Mutating a minibinder against SarZ

The target was the HTH-type transcriptional regulator SarZ.

Target sequence: MTKTSDKVLCLENQLCFPLYACAKEVVRKYRKPLEELNLTYTQYIVMMALWQAGDLTEGEIGKCVHLDSGTLAPLLKRLEKQGMITRGRSEKDERKLVIKLTDEGQALKEKAKKVPAQMKGCLNLSDEEKTQLKKLLDKAMQGIGEE

Starting binder: SAIDAAYEFLARESAGNPPIGLFFQALLRRIEEEGLPVTEENARRIYRRLLREELAEAYDYGGPSMVRELREERERMFARFLRYLRREAR

Predicted structure:
């Protein structure tokens, strides 16, 4: 009758599911390395943005890590309780929340430098394949995030 | 101020690629920490130092091919930033 009723919906043909599955398994492998830092994966990514750029607004962090404010705010409160960051209003725009590293949060970067080595070999891909994968992921993410 | 305007320019130009924005925010932060004016000469000096550090890390993740890709991205954005600085110096 209609062509749309005949779709098989074969899991093997899906592109989105392998992407989800790989990401989930990679995040699970971060658990042991990050345990020594007392960080979840998402907290680690947020800390990395701050280590790289210094002070950031909550909005700037949210864009970099692809989290909305409803998810990000509780994460930042926990990091503040752990003594890693402080949160305050921007002097330039009091509507904006500015996130700053504490001395302890800045010092944690040195311990975190071990994590890349502990994750080496997590993806069994050649250097060229890793580079191409990153390019494709960046391209795909750009299209998804334009809304 | 000149530094604030530079931050705004870089935020606008990197809106479609947040990770490259972090690199250039780090560049401006380093200029501020060293007490330097935001000039083409100072931006070039700090850029070269930061790029060397970032590319060394990129090598650990994906070897020479990753270094090539990231360098090309940074150079394109830095060229735009230098043109901005030249215009503001007038």
């Amino acid at each position: 009758m209609t062509k749309t009723s005949d779709k098989v919906l074969c899991l093997e043909n899906q592109l989105c599911f392998p992407l989800y599955a790989c990401a989930k398994e990679v995040v699970r492998k971060y658990r042991k390395p990050l345990e020594e830092l007392n960080l979840t994966y998402t907290q680690y990514i947020v800390m990395m943005a701050l280590w790289q750029a210094g002070d950031l607004t909550e909005g700037e962090i949210g864009k970099c890590v692809h989290l909305d404010s409803g998810t990000l705010a509780p994460l930042l409160k926990r990091l503040e309780k752990q003594g890693m960051i402080t949160r305050g209003r921007s002097e330039k725009d009091e509507r904006k929340l500015v996130i700053k590293l504490t001395d302890e949060g800045q010092a944690l970067k040195e311990k975190a430098k071990k994590v890349p080595a502990q994750m080496k070999g997590c993806l069994n891909l050649s250097d060229e394949e890793k580079t191409q994968l990153k390019k494709l992921l960046d391209k795909a993410m750009q299209g998804i995030g334009e809304e | 101020s000149a530094i604030d305007a530079a931050y705004e320019f870089l935020a606008r130009e990197s809106a479609g690629n947040p990770p490259i924005g972090l690199f250039f925010q780090a560049l401006l932060r380093r200029i501020e920490e060293e007490g330097l004016p935001v000039t083409e000469e100072n931006a070039r000096r700090i850029y070269r130092r930061l790029l060397r550090e970032e590319l060394a890390e990129a090598y650990d993740y994906g070897g020479p091919s990753m270094v090539r890709e990231l360098r090309e991205e940074r150079e394109r954005m830095f060229a735009r930033f230098l043109r901005y600085l030249r215009r503001e110096a007038r």

All structures and changes in binding described here were predicted by computation, not measured.

Trial 1 introduced P19L, G21R and E69Y, and the predicted verdict was a much improved binder. In helix 4, Glu69 had formed a salt bridge with target Lys135. Tyr69 instead lay against target Thr131, Lys134 and Lys135 and hydrogen-bonded to Asp138, an arrangement suited to a ring with a polar tip. In helix 2, Arg21 added a salt bridge to target Glu60, while Leu19 made little contact. The mutations, whose shares could not be separated, all entered the running best.

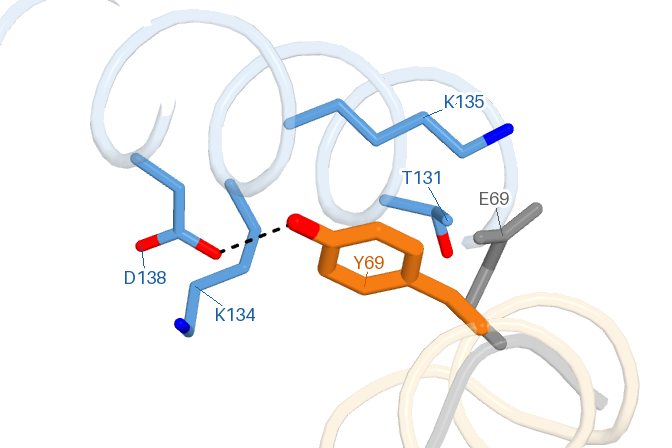
E69Y beside target Thr131, Lys134, Lys135 and Asp138, with the old side chain gray, the new one orange and target residues blue. Dashes in these pictures mark polar contacts in a single prediction; the discussion ignores those that don't recur across predictions.

In trial 2, the sequence containing P18T and R29Q was predicted to bind far more loosely than the running best and was discarded. In helix 2, Thr18 gained hydrogen bonds to target Cys64 and His66 but lost proline's packing against Lys63. Uncharged Gln29 gave up arginine's salt bridge to target Asp55, a loss the new bonds may not have repaid.

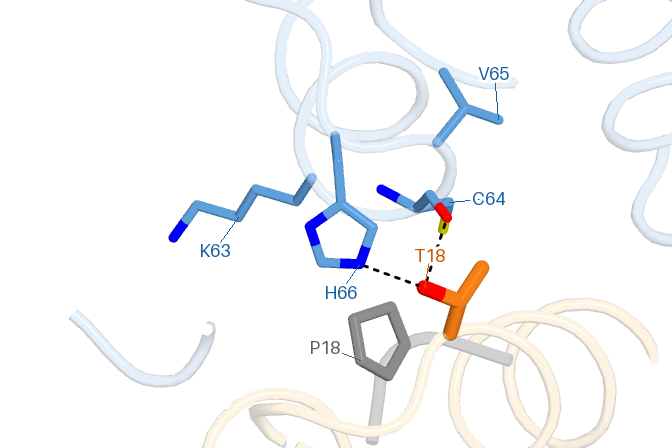
P18T with target Lys63, Cys64, Val65 and His66.

For R29K and E54Q, in trial 3, the prediction was no real difference, and neither was kept. Lys29 preserved the salt bridge to target Asp55, suggesting that either positive side chain could serve here. In helix 3, Gln54 lost glutamate's hydrogen bond to target Gln52 at no evident net cost.

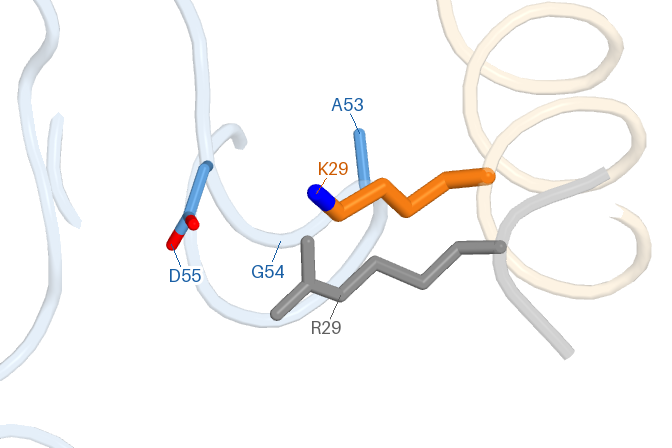
R29K with target Ala53, Gly54 and Asp55.

With F23M and Q25M, in trial 4, computed binding stayed about where it was, as did the running best. In helix 2, Met25 traded glutamine's hydrogen bond to target Glu60 for packing against Leu56 and Glu60, apparently an even exchange. Binder position 23 only grazed target Gln52 with either side chain.

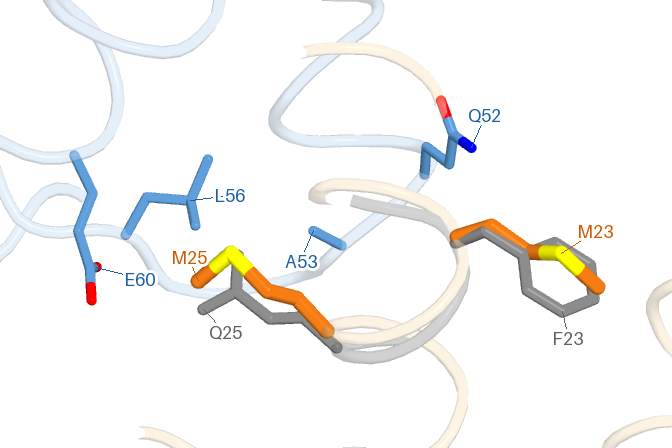
Q25M and F23M with target Gln52, Ala53, Leu56 and Glu60.

Trial 5 tested D4E and R21L, giving a binder predicted to be roughly equivalent, which was not adopted. In helix 1, Glu4 rested against target Lys92 without aspartate's salt bridge. Leu21 lost the bridge to target Glu60, and binder Arg29 lost its own to Asp55. These bridges therefore seemed dispensable in this setting, although removing Arg21 may also have relieved repulsion from target Lys63.

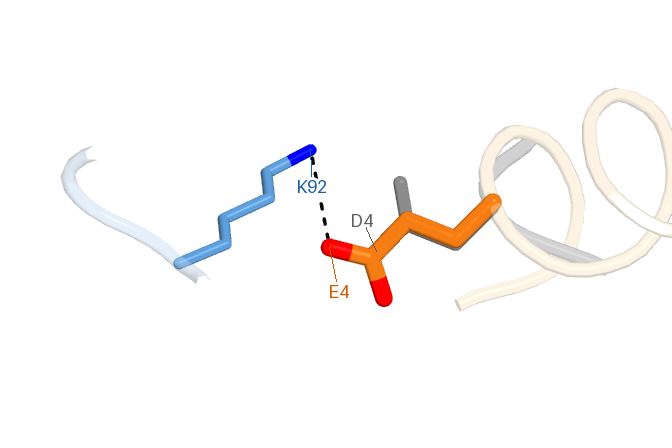
D4E with target Lys92.

In trial 6, the sequence carrying R21Y and Y69F was expected to bind much less tightly and was set aside. Tyr21 replaced the salt bridge to target Glu60 with a hydrogen bond, while binder Gln25 lost its bond to that residue. Phe69 kept the ring's packing but lacked the hydroxyl that bonded to target Asp138. Since leucine had been tolerated at position 21, the missing hydroxyl was a plausible, though unproven, cause.

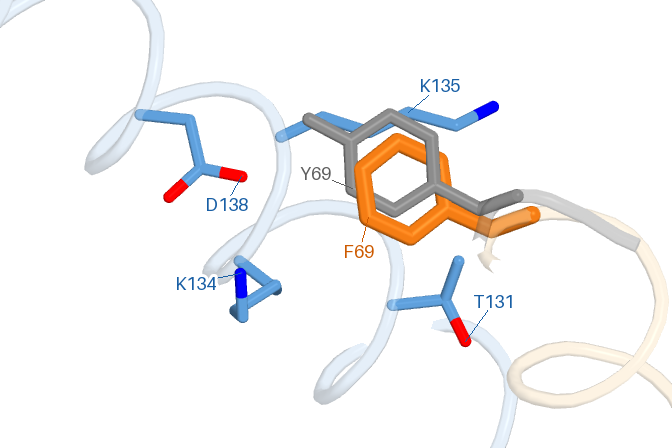
Y69F with target Thr131, Lys134, Lys135 and Asp138.

For A56S and Y69E, in trial 7, the likely result was a large loss of affinity, and both were dropped. No reliable complex could be modelled. Ala56, in helix 3, had made no consistent target contact, whereas Y69E removed the ring and placed a negative charge near target Asp138. The starting binder had accommodated Glu69, however, so this chemistry did not fully explain the result.

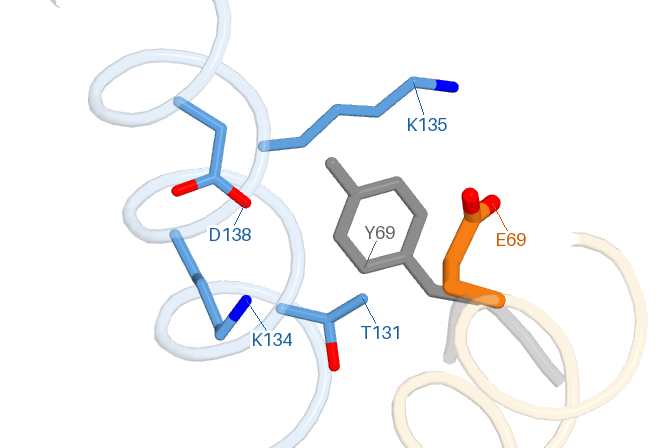
Y69E with target Thr131, Lys134, Lys135 and Asp138.

With L22K and F23Q, in trial 8, predicted binding became worse, and the running best stood. Leu22, in helix 2, had nestled among target Ala49, Gln52, Leu56 and Cys64. Lys22 instead reached target Asp55 to form a salt bridge, Gln23 made no lasting contact, and the binder shifted. A charge probably suited leucine's largely nonpolar site poorly.

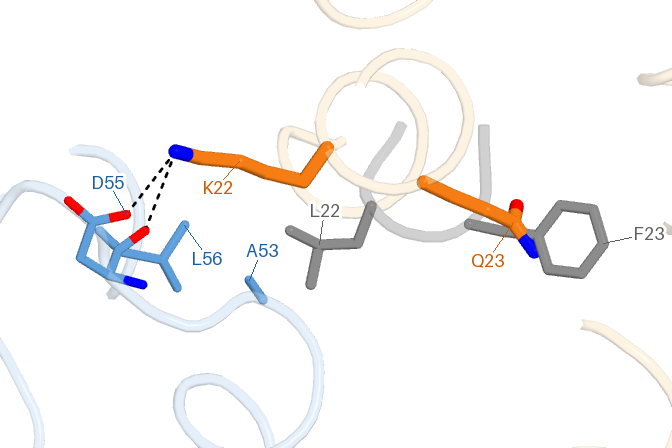
L22K and F23Q with target Ala53, Asp55 and Leu56, the old binder superimposed on the new pose.

Trial 9 brought N17R and D60Y, and the computed verdict was an improved binder, which became the running best. Neither original residue had engaged the target consistently. Arg17, in a loop, only brushed target Gln142, and Tyr60, in helix 3, had no persistent partner in this model. The contacts did not explain the gain.

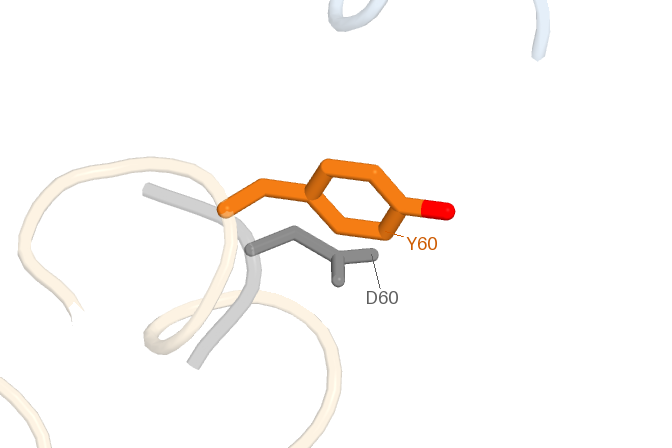
D60Y, with no target residue near enough to be drawn.

In trial 10, the sequence containing D4M and L22F was predicted to bind far more weakly and was rejected. It had no dependable binding position. Met4 could not retain aspartate's salt bridge to target Lys92, but that bridge had seemed expendable in trial 5. Crowding of leucine's site by the larger Phe22 was the likelier explanation.

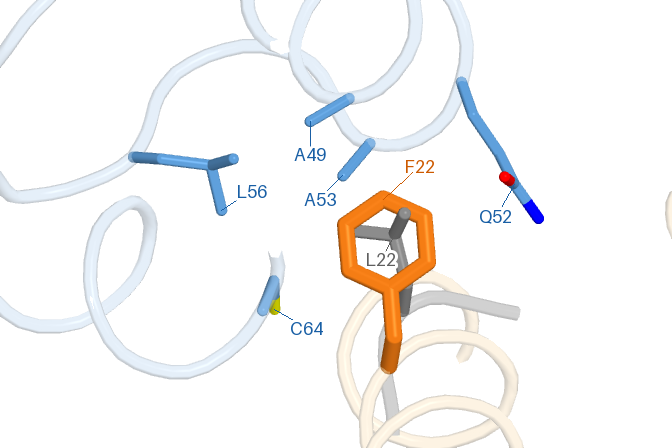
L22F with target Ala49, Gln52, Ala53, Leu56 and Cys64.

For L22F with Y69M, in trial 11, the prediction was a steep fall in affinity, and neither was retained. The placement of the binder was again uncertain. Met69 offered neither tyrosine's ring nor its hydrogen bond to target Asp138. The recurrence of Phe22 strengthened the suspicion of crowding without isolating it.

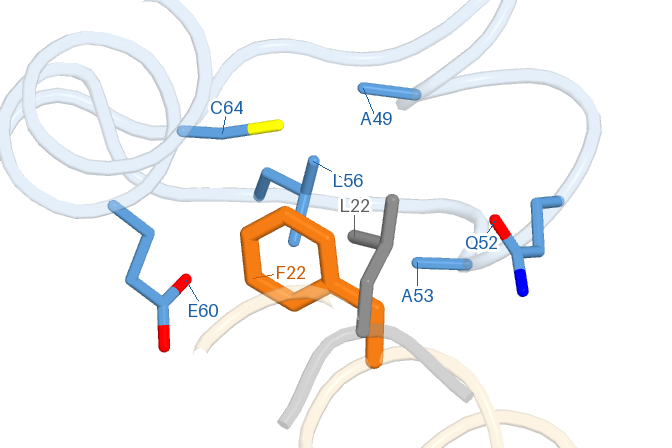
L22F with target Ala49, Gln52, Ala53, Leu56, Glu60 and Cys64.

With Q25L and E75D, in trial 12, modelled binding became better, and both joined the running best. Leu25 exchanged glutamine's hydrogen bond to target Glu60 for packing on Leu56 and Glu60. Binder Arg21 left Glu60 to lie against target Lys63 and Cys64, while position 75, in helix 4, stayed out of contact. Methionine had reached the same partners without benefit, so leucine's branched shape may have fitted better, although E75D could have contributed.

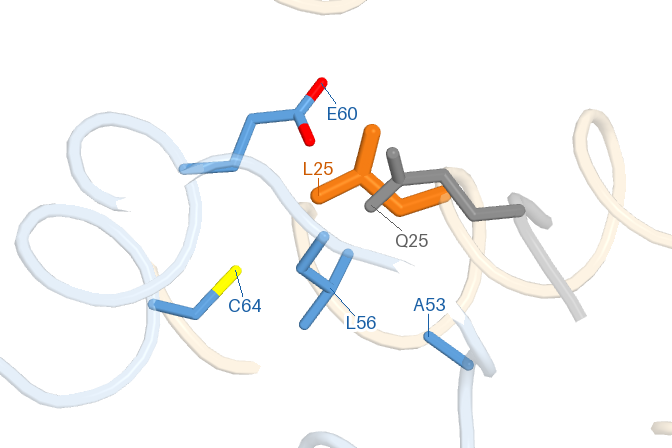
Q25L with target Ala53, Leu56, Glu60 and Cys64.

Trial 13 combined A26L, R29K and Y61L, giving a binder predicted to be severely impaired, which was discarded. In helix 2, Leu26 barely reached target Gln52 and Ala53, where the smaller alanine had sat closely. Lys29 kept a hydrogen bond to the backbone of target Asp55 but lost the salt bridge that arginine now made with Glu60. In helix 3, Leu61 lost tyrosine's packing on target Pro116 and its backbone hydrogen bond to Lys130. Any of these losses could have mattered.

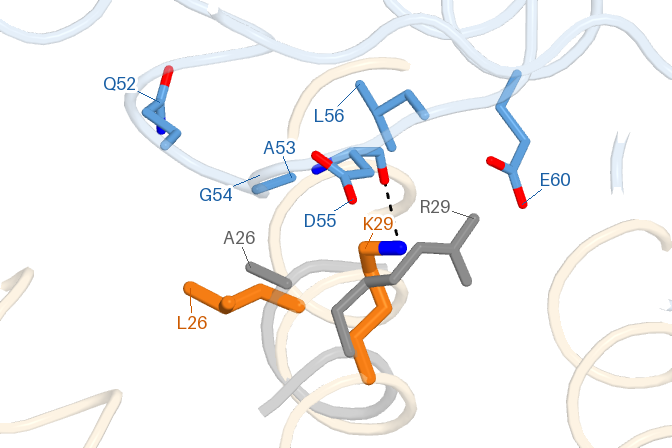
R29K and A26L with target Gln52, Ala53, Asp55, Leu56 and Glu60.

In trial 14, the sequence carrying S65Y and Y69W was expected to bind more loosely and was not kept. In helix 4, Ser65 had hydrogen-bonded to target Thr131 and the backbone of Asp127, whereas Tyr65 merely packed there. Trp69 likewise touched target Asp138 without bonding to it. Added bulk apparently could not replace well-placed hydroxyl groups.

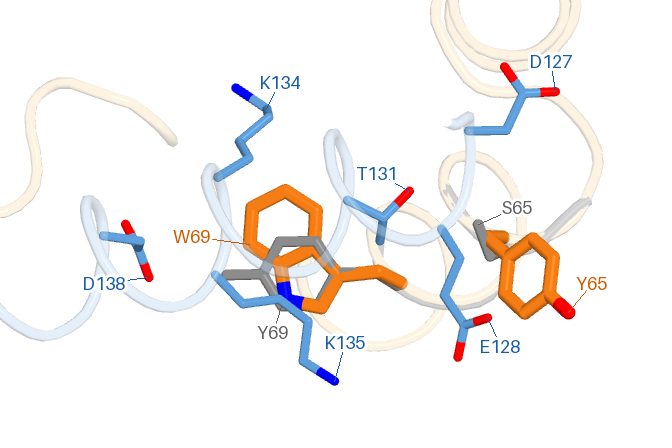
Y69W and S65Y with target Asp127, Glu128, Thr131, Lys134, Lys135 and Asp138.

For R29E, Y61E and G62L, in trial 15, the forecast was a large drop in affinity, leaving the running best unchanged. No trustworthy complex emerged. Glu29 would be expected to repel target Asp55 and Glu60, arginine's former partners. Glu61 removed the ring resting on target Pro116, and Leu62 may have strained a loop where glycine had only skimmed target Asp127 and Thr131.

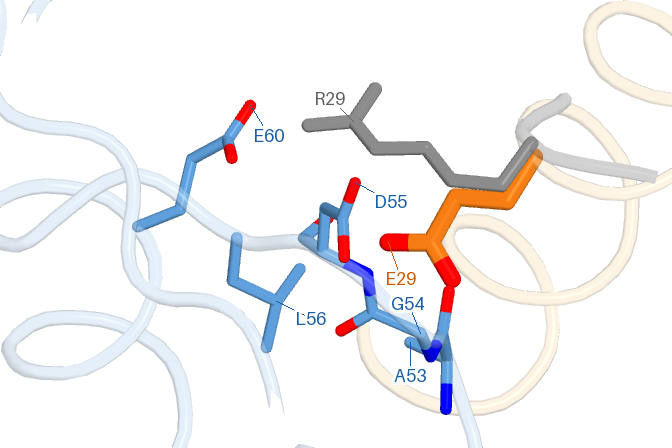
R29E with target Ala53, Asp55, Leu56 and Glu60, the variant superimposed on the earlier design's pose.

With R21W, L22Y and M66H, in trial 16, predicted binding became much worse, and none was carried forward. The binder could not be placed with confidence. Trp21 removed the charge that by now paired with target Glu146, and Tyr22 put another ring into leucine's site. In helix 4, polar His66 may have been a poor substitute for methionine's flexible chain along target Lys130, Thr131 and Lys134.

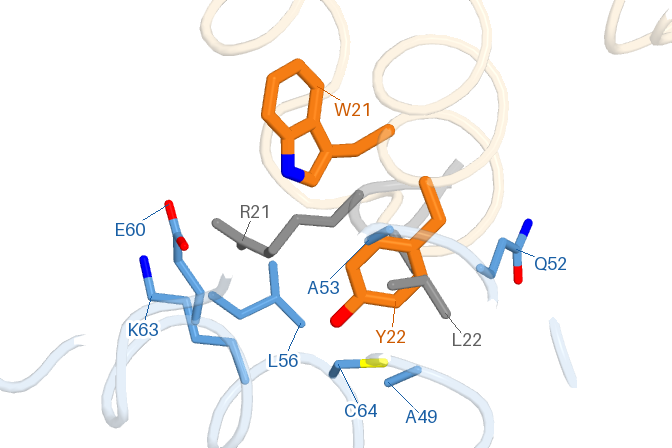
L22Y and R21W with target Ala49, Gln52, Leu56, Glu60, Lys63 and Cys64.

Trial 17 tested I3W, R21Q and R29L, and the computed verdict was a greatly impaired binder, also discarded. Its position on the target was unresolved. In helix 1, Trp3 added bulk where isoleucine had scarcely touched target Lys92. Gln21 and Leu29 removed the charges that had paired with target Glu146 and Glu60, respectively, which may together have loosened helix 2.

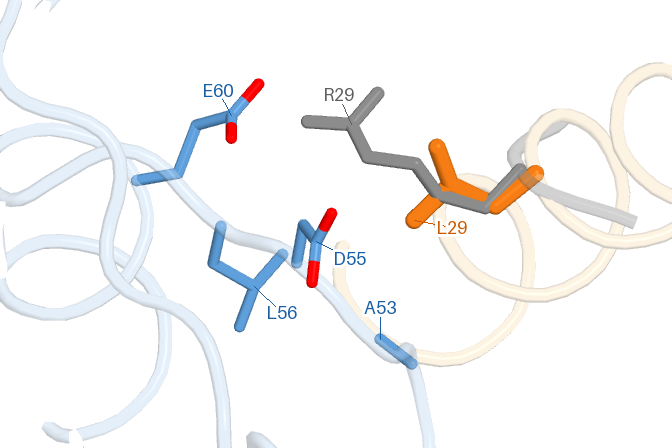
R29L with target Ala53, Asp55, Leu56 and Glu60, the variant overlaid on the earlier design's pose.

The best design overall came from trial 12 and carried N17R, P19L, G21R, Q25L, D60Y, E69Y and E75D. It was predicted to bind far better than the starting binder, with a confidently modelled interface in which Tyr60 now touched target Lys120.

Final binder: SAIDAAYEFLARESAGRPLIRLFFLALLRRIEEEGLPVTEENARRIYRRLLREELAEAYYYGGPSMVRYLREERDRMFARFLRYLRREAR

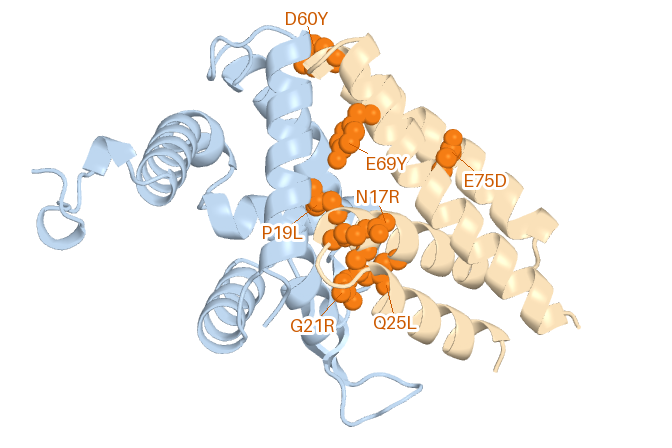
The final complex, with the target pale blue, the binder pale orange and side chains that differ from the start as orange spheres.

The predictions favored a binder that gripped SarZ mainly through helices 2 and 4, although no mutation was tested alone. On helix 2, they favored compact nonpolar side chains: Pro18 and Leu22 near target Cys64, Leu25 on Leu56, and Ala26 against Ala53. Position 29 was best served by a positive charge, preferably arginine, facing target Asp55 and Glu60. Arg21 offered a salt bridge to target Glu146, though leucine had been tolerated there earlier.

Across the rest of the interface, the predictions favored Tyr61 on target Pro116, a small hydrogen-bonding Ser65 and a flexible Met66 near Thr131, and Tyr69 lying along Lys134 and Lys135 with its hydroxyl on Asp138. The changes to avoid, judging from the combinations predicted to weaken binding, were a ring or positive charge at position 22, a neutral or acidic residue at 29, extra bulk at 26 or 65, and replacement of the tyrosine at 61 or 69.